The target is elongation factor 1-beta from Thermococcus kodakarensis, and the binder is an antibody Fv.

Target sequence: MSDYNLVGVIKVMPTDPDVNLDELEEKLKAVIPEKYGLAKVEREPIAFGLVALKFYVLGRDEEGYSFDEVADIFRQVENVESAEVETVSRI

Starting design: VH: EVQLVESGGGLVQPGGSLRLSCATSGFSLGDYRMSWVRQAPGKGLVWIGEVIDSLDIINYTPSLKDQFTISRDNAKNTLYLQMNSLRAEDTAVYYCTRTTIPVIGTEEEYEIYWGQGTLVTVSS VL: DIQMTQSPSSLSASVGDRVTITCRASQDIRDYLNWYQQKPGKAPKLLIYYADNLESGVPSRFSGSGSGTDFTFTISSLQPEDIATYYCQQVYSNAKTFGQGTKLEIK

The predicted pose of the binder on its target:
Amino acid sequence: MSDYNLVGVIKVMPTDPDVNLDELEEKLKAVIPEKYGLAKVEREPIAFGLVALKFYVLGRDEEGYSFDEVADIFRQVENVESAEVETVSRI
Amino acid sequence: EVQLVESGGGLVQPGGSLRLSCATSGFSLGDYRMSWVRQAPGKGLVWIGEVIDSLDIINYTPSLKDQFTISRDNAKNTLYLQMNSLRAEDTAVYYCTRTTIPVIGTEEEYEIYWGQGTLVTVSS
Amino acid sequence: DIQMTQSPSSLSASVGDRVTITCRASQDIRDYLNWYQQKPGKAPKLLIYYADNLESGVPSRFSGSGSGTDFTFTISSLQPEDIATYYCQQVYSNAKTFGQGTKLEIK
């Protein structure tokens, strides 16, 4: 399980600029299923104070891993406007 | 414009240590996947390991993991290979590479740049 | 580790011949296999990535095919400048293993 070979970048848009990004980031980390890894989280300014969170989620190129599934889980978290898999790359 | 120049090779005694450098130019080192590959004289290519762009994920060939350490200094645009407990079988030309792997679902090409290599000779 | 076995280890062929080199992986690597050419005293050059994608600037006489565990590299009409050693490399796993190489000579 420690030999991940894929990274999926999941871009999360908060519902508004006043969302506490530290709290949102912690909530999202906590709901990532245990089999995935997390390499980093970046903050990307968008406009008018809105900042996206980009989660670099690690997975495997095999049955049982789906970055879309993680994005679906993220969409259920309070203060998430959207969560989409932006890119998938091999590592 | 992209350049990779290895240095630090030379003669070293068995059991010794050596640090190789890969000086890079024409790109921001921390944004790219960098690797080390070696080739003993008259022999095939052996992949040693890599550091994956801004993720700082480092992968090694498992049998070499305890002997080699890959690191980088982004401010100096330099990739390093620390080699320890060297043996005669570690005699090789050592190459650094820069790789760009296409994003899945795009029309990007796989790209790889190689340095010219630096020779390490492990001998009494 | 995923082991890559190339065959043959060496071969001799005439200019104009069709040349085939194979590479077998010890487990399923889908299509994540690259082919390299290395001429004496030079660094390797990528010819084909992900089994069958020809790198820009590589002559069309070079091609690749296969998926899973069995892969084929072909030169449709051998040219004198194709004298080299050819390597496959799996790029499926974290340890990106090379095959042992195939030395190609002109008769």

Heavy- and light-chain residues carry the prefixes H: and L:, numbered sequentially along each chain; target residues have no prefix. All structures and outcomes here are computed, so experiments might show something different.

The heavy chain starts against the target's strands. H:Leu55 rests on Val7, Lys40 and Tyr56, H:Ile57 on Leu58, and CDR-H3 runs beside Thr87 to Ser89. H:Arg33 and H:Ile52 meet the terminal Ile91, while the light chain reaches Tyr4, Asn5, Asp61 and Arg90.

The first mutant changes L:tyrosine 32 to methionine, replacing a ring that lies against Arg90. Modelling places it below the starting design. Methionine still touches Arg90, but L:Tyr92 loses its hold on Asp61. A flexible chain may support this patch less well than a flat ring.

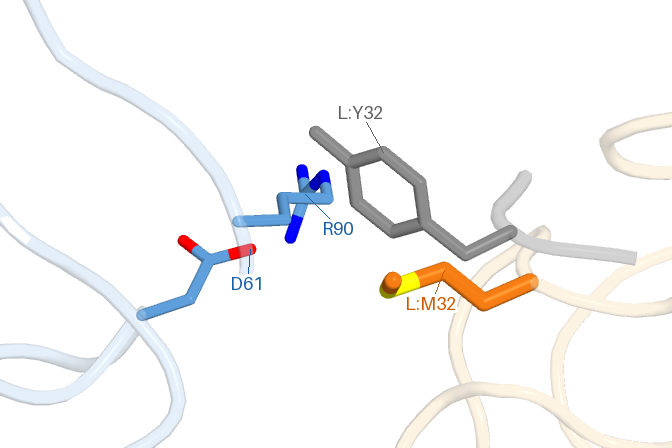
L:tyrosine 32 to methionine near Asp61 and Arg90, with the old side chain gray, the new one orange and target residues blue. Only one of the repeated predictions is pictured each time, with dashes for its possible hydrogen bonds; the text follows the consensus of the predictions, so the two can differ.

H:Ile104 packs against Val88 and Ser89 and forms a backbone-to-backbone hydrogen bond with Val88. Changing H:isoleucine 104 to methionine greatly weakens predicted binding. No reliable pose emerges, so new contacts cannot be read. Isoleucine's beta-branched side chain favors an extended backbone, which may help it pair with a strand.

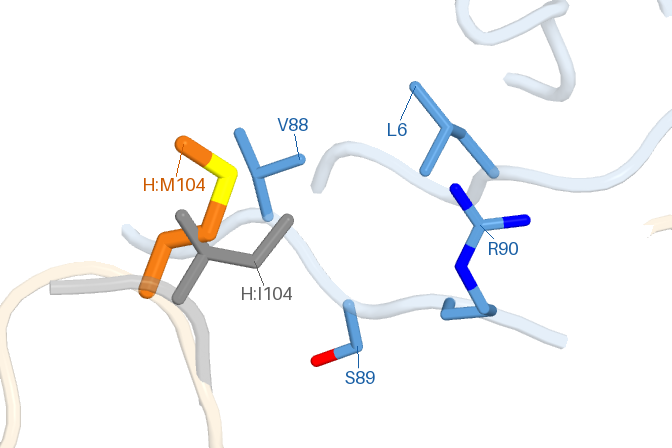
H:isoleucine 104 to methionine, with Leu6, Val88, Ser89 and Arg90.

The next mutant combines H:isoleucine 101 to glutamine with L:tyrosine 32 to glutamate. The isoleucine grazes Arg90, and the tyrosine lies against it. Predicted binding holds steady. Glutamine meets Ser89 and glutamate forms a salt bridge with Arg90, while H:Ile57 leaves Leu58. The charge pair may make up for the missing ring, though neither mutation is isolated. The starting design stays.

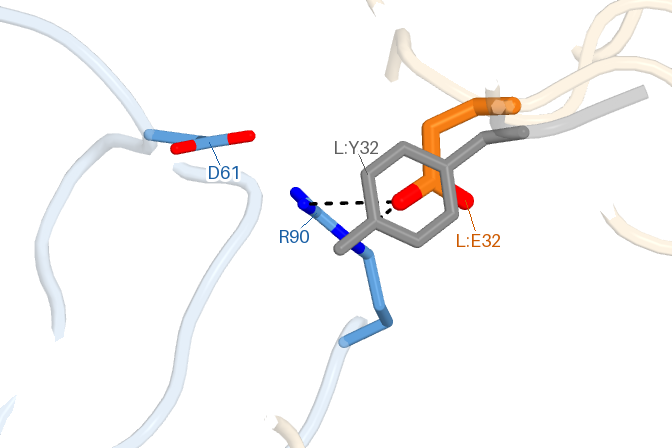
L:tyrosine 32 to glutamate, with Asp61 and Arg90.

Changing H:valine 103 to proline replaces a side chain resting on Thr87. Against the starting design, this mutant is predicted to be stronger, and it becomes the best design so far. Proline only brushes Thr87, Val88 and Ser89, and some packing elsewhere disappears, so contacts do not explain the gain. Its ring may stiffen the loop beside H:Ile104.

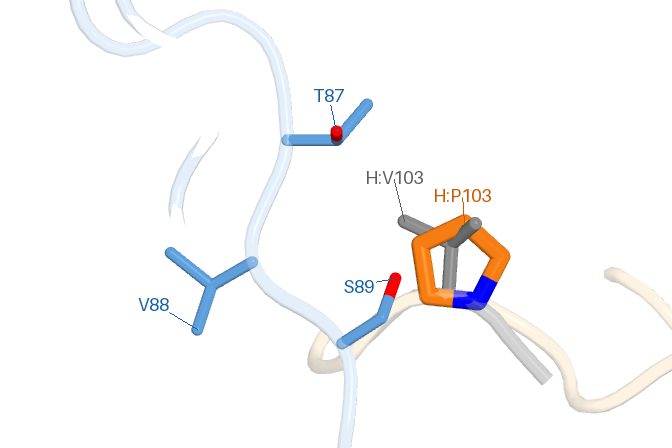
H:valine 103 to proline, with Thr87, Val88 and Ser89.

H:isoleucine 104 to methionine returns alongside L:valine 91 to isoleucine. The old residues pair with Val88 and skim Arg90, respectively. Computed binding is weaker, and both mutations are dropped. Methionine keeps the hydrogen bond and packing at Val88, and L:Ile91 still only skims Arg90. These contacts reveal little, though the result agrees with the earlier methionine mutant.

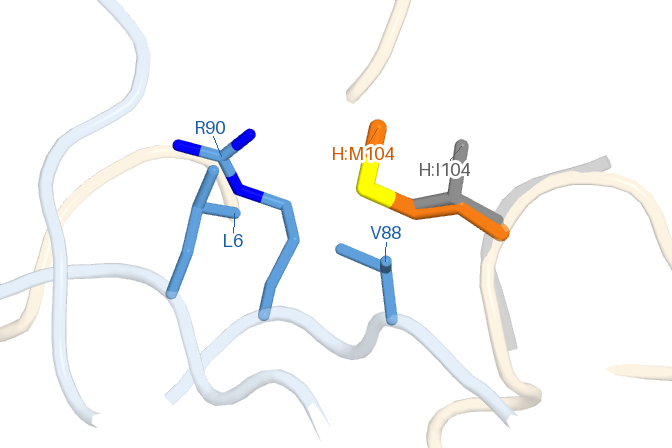
H:isoleucine 104 to methionine, with Leu6, Val88 and Arg90.

Next come L:arginine 30 to asparagine and L:tyrosine 92 to glycine. The arginine forms a salt bridge with Asp61; the tyrosine lies against Arg90 and bonds to it through its own backbone. The pair ranks above the best design so far in predicted binding, and both are kept. Asparagine hydrogen-bonds to the Asp61 backbone, glycine sits lightly against Asn5, and H:Ile104 now reaches Arg90. Removing bulk may let the interface resettle, but neither mutation can be credited alone.

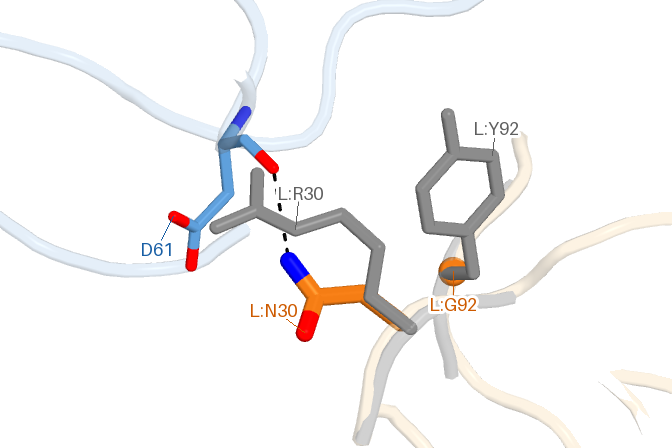
L:tyrosine 92 to glycine and L:arginine 30 to asparagine near Asp61, with the old binder laid onto the new pose.

Reverting L:asparagine 30 to arginine alters the residue bonded to the Asp61 backbone. Predicted binding is preserved. Arginine keeps that bond and restores the salt bridge, while L:Tyr32 loses a hydrogen bond to Asn5. An exposed charge pair may gain little over contact with water. Asparagine stays.

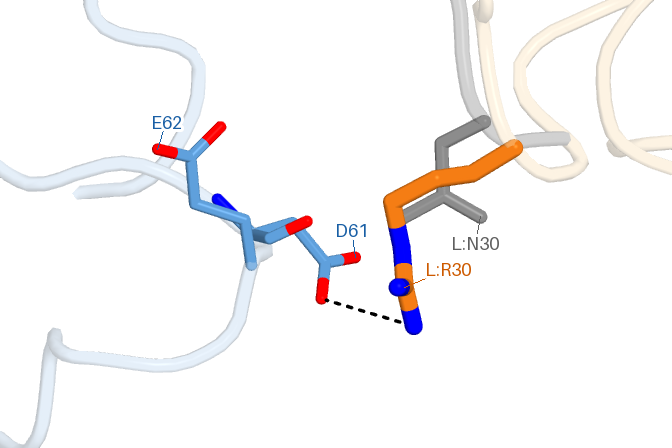
L:asparagine 30 to arginine, with Asp61 and Glu62.

The mutation of H:threonine 100 to proline involves a CDR-H3 residue with no lasting target contact. Computed binding improves, making this the best design so far. Proline also stays clear of the target, but H:Arg33 gains a hydrogen bond to the Ile91 backbone, H:Ile52 packs on Ile91, and L:Asn30 bonds to the Asp61 side chain. The effect is probably indirect, through loop shape.

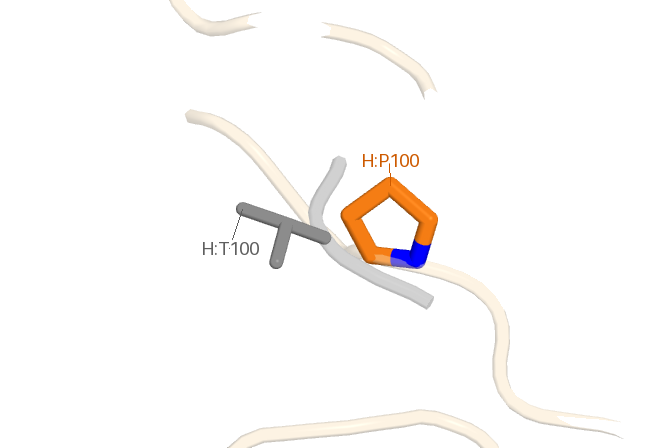
H:threonine 100 to proline, with no target residue close enough to draw.

Another mutant pairs H:isoleucine 57 to proline with L:asparagine 94 to leucine. The isoleucine covers Leu58, and the asparagine hydrogen-bonds with Ser2 and Asp3. Against the best design so far, it is predicted to be far weaker, with no dependable pose. Proline could distort CDR-H2, and leucine's side chain cannot hydrogen-bond to the polar N-terminus; either or both may be responsible.

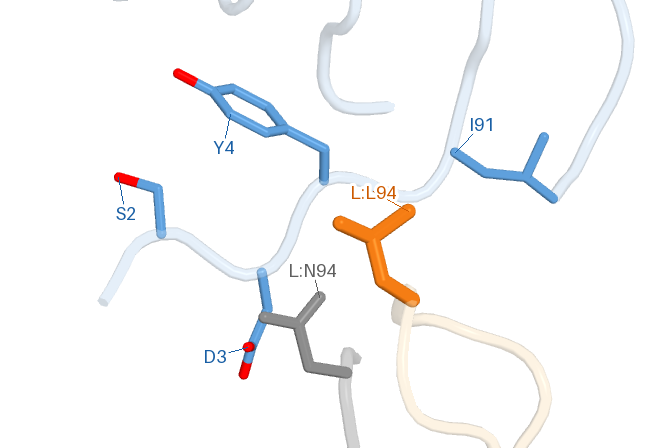
L:asparagine 94 to leucine, with Ser2, Asp3, Tyr4 and Ile91.

L:Gly92 now bonds through its backbone to Asn5 and Arg60. After reverting L:glycine 92 to tyrosine, modelled binding is about the same. Tyrosine keeps the Asn5 bond, packs there and hydrogen-bonds to Glu62 and the Asp61 backbone, a bond that L:Asn30 gives up. This looks like an even trade, and glycine stays. Neither single reversion undoes the gain of the earlier pair.

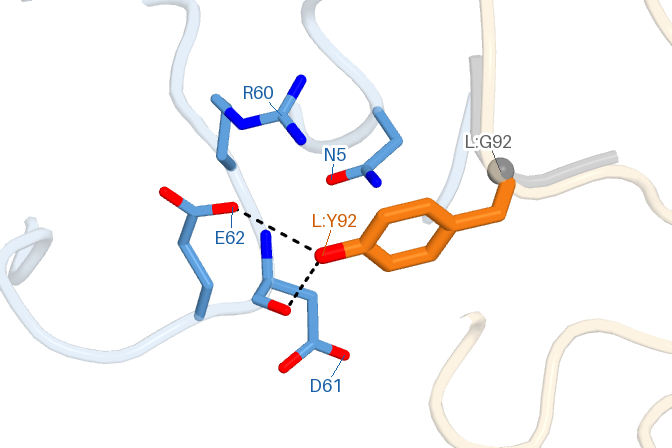
L:glycine 92 to tyrosine, with Asn5, Arg60, Asp61 and Glu62.

L:glycine 92 to leucine comes with L:lysine 96 to proline, altering the backbone partner of Asn5 and Arg60 and a residue that grazes Ile91. The prediction puts this mutant far below the best design so far. Leucine loses those hydrogen bonds, and proline makes no lasting contact. Since tyrosine fits at L:92, size alone is an unlikely cause; CDR-L3 may instead change shape through either mutation.

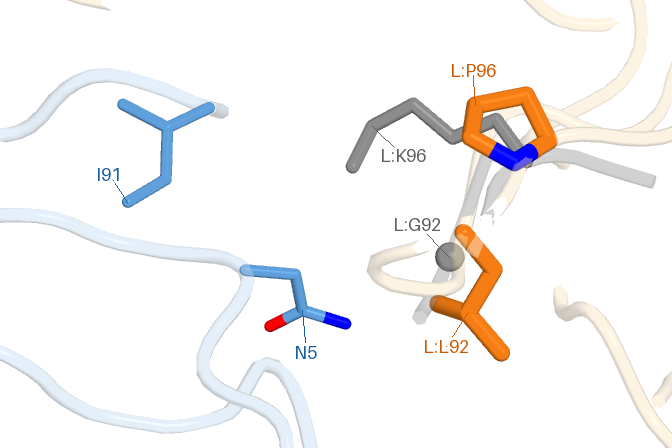
L:glycine 92 to leucine and L:lysine 96 to proline, with Asn5 and Ile91.

By now L:Tyr32 lies against Asn5, Asp61 and Arg90 and hydrogen-bonds to Asp61. Changing L:tyrosine 32 to isoleucine sharply weakens predicted binding. Only the Arg90 contact survives, and L:Gly92 loses its bond to Arg60. Isoleucine probably cannot span the patch as the ring does, and it has no charge to offer in exchange.

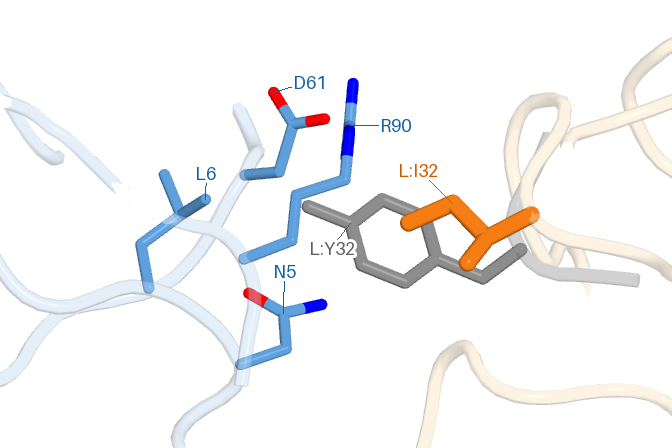
L:tyrosine 32 to isoleucine, with Asn5, Leu6, Asp61 and Arg90.

The next mutation is H:isoleucine 104 to tryptophan, at the residue that pairs with Val88 and also rests on Arg90. Computed binding deteriorates greatly, and no trustworthy pose is found. The large indole may not fit while the backbone stays paired with the strand.

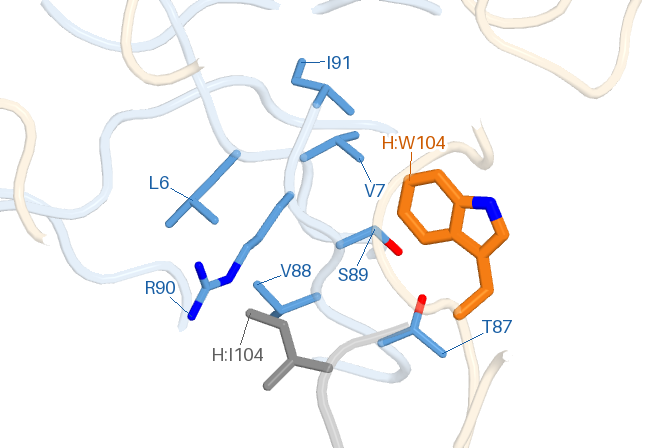
H:isoleucine 104 to tryptophan laid onto the earlier design's pose, with Leu6, Val7 and Thr87 through Ile91.

H:leucine 55 to phenylalanine is combined with L:aspartate 31 to leucine. The old leucine covers Val7, Ala39 and Tyr56, and the aspartate forms a salt bridge with Arg90. Compared with the best design so far, the mutant is predicted to be weaker. Phenylalanine trades Ala39 for Ser89 and Ile91, while L:Leu31 has no stable contact. The lost salt bridge is a plausible cost, but the larger ring may also shift the fit.

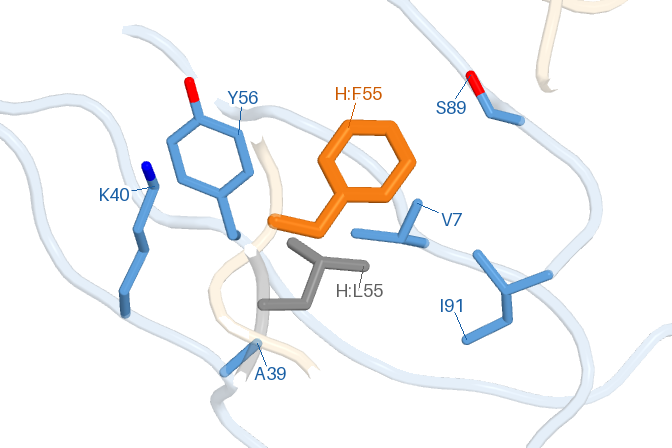
H:leucine 55 to phenylalanine, with Val7, Ala39, Lys40, Tyr56, Ser89 and Ile91.

Changing L:tyrosine 32 to phenylalanine removes the hydroxyl that bonds to Asp61. Predicted binding afterward is about the same. The ring still contacts Asn5, Asp61 and Arg90, suggesting that its packing matters more than the hydrogen bond. Tyrosine is retained.

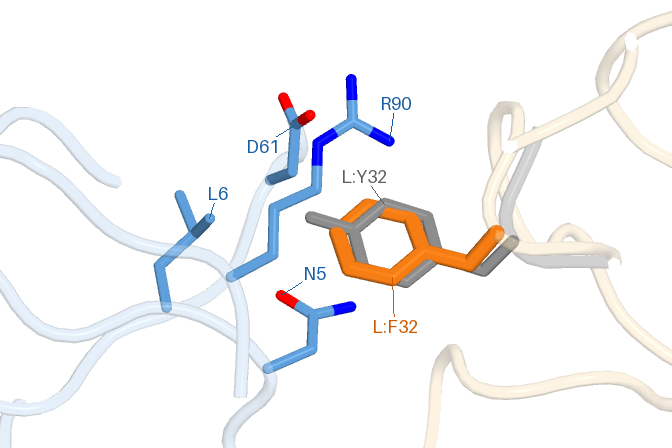
L:tyrosine 32 to phenylalanine, with Asn5, Leu6, Asp61 and Arg90.

H:isoleucine 104 to proline is paired with L:tyrosine 50 to asparagine. Both old side chains rest on Arg90, and the isoleucine also pairs with Val88. Modelling ranks the mutant far below the best design so far. Proline touches Thr87 and Val88, but the backbone hydrogen bond is gone, consistent with its lack of an amide hydrogen. Asparagine replaces packing on Arg90 with a hydrogen bond. Both changes may contribute.

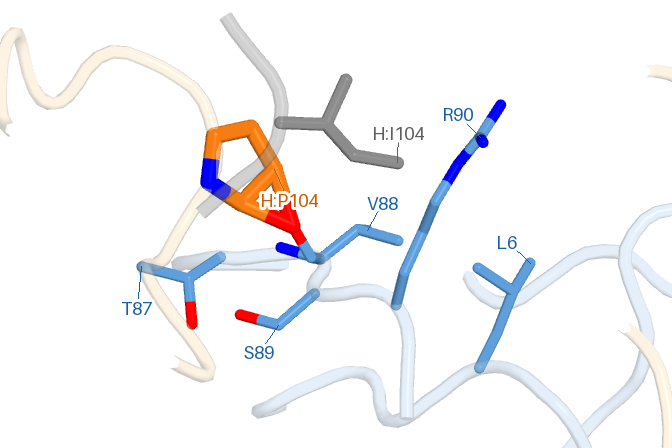
H:isoleucine 104 to proline, with Leu6 and Thr87 through Arg90.

The best design overall carries H:threonine 100 to proline, H:valine 103 to proline, L:arginine 30 to asparagine and L:tyrosine 92 to glycine. It is predicted to bind far better than the start, with a confidently modelled interface.

Final design: VH: EVQLVESGGGLVQPGGSLRLSCATSGFSLGDYRMSWVRQAPGKGLVWIGEVIDSLDIINYTPSLKDQFTISRDNAKNTLYLQMNSLRAEDTAVYYCTRTPIPPIGTEEEYEIYWGQGTLVTVSS VL: DIQMTQSPSSLSASVGDRVTITCRASQDINDYLNWYQQKPGKAPKLLIYYADNLESGVPSRFSGSGSGTDFTFTISSLQPEDIATYYCQQVGSNAKTFGQGTKLEIK

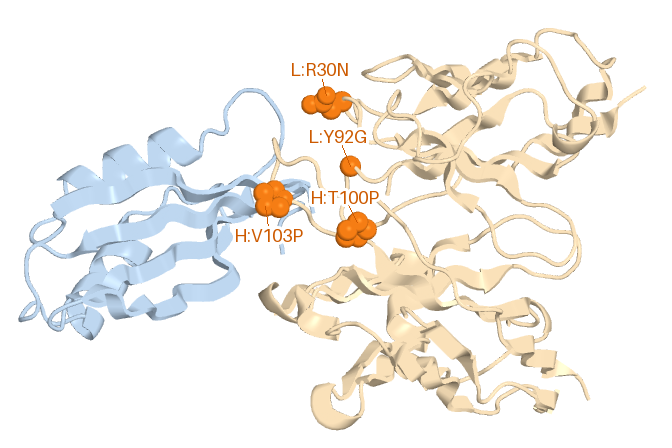
The whole final complex, with the target pale blue, the binder pale orange and side chains that differ from the start as orange spheres.

For this target, the predictions favor isoleucine at H:104, its backbone paired with Val88, and prolines at H:100 and H:103 that may steady the loop. They favor an aromatic ring at L:32 across Asn5, Asp61 and Arg90, although glutamate held level in one paired mutant. Asparagine or arginine serves at L:30, and glycine or tyrosine at L:92.

The favored design also keeps L:Asp31 and L:Tyr50 against Arg90, nonpolar H:Leu55 and H:Ile57 on the strands, and polar L:Asn94 at the N-terminus, though these were changed only in pairs. The predictions argue against methionine or tryptophan at H:104 and methionine or isoleucine at L:32. Proline at H:57, H:104 or L:96 also calls for caution, since each appeared in a double mutant with far weaker predicted binding.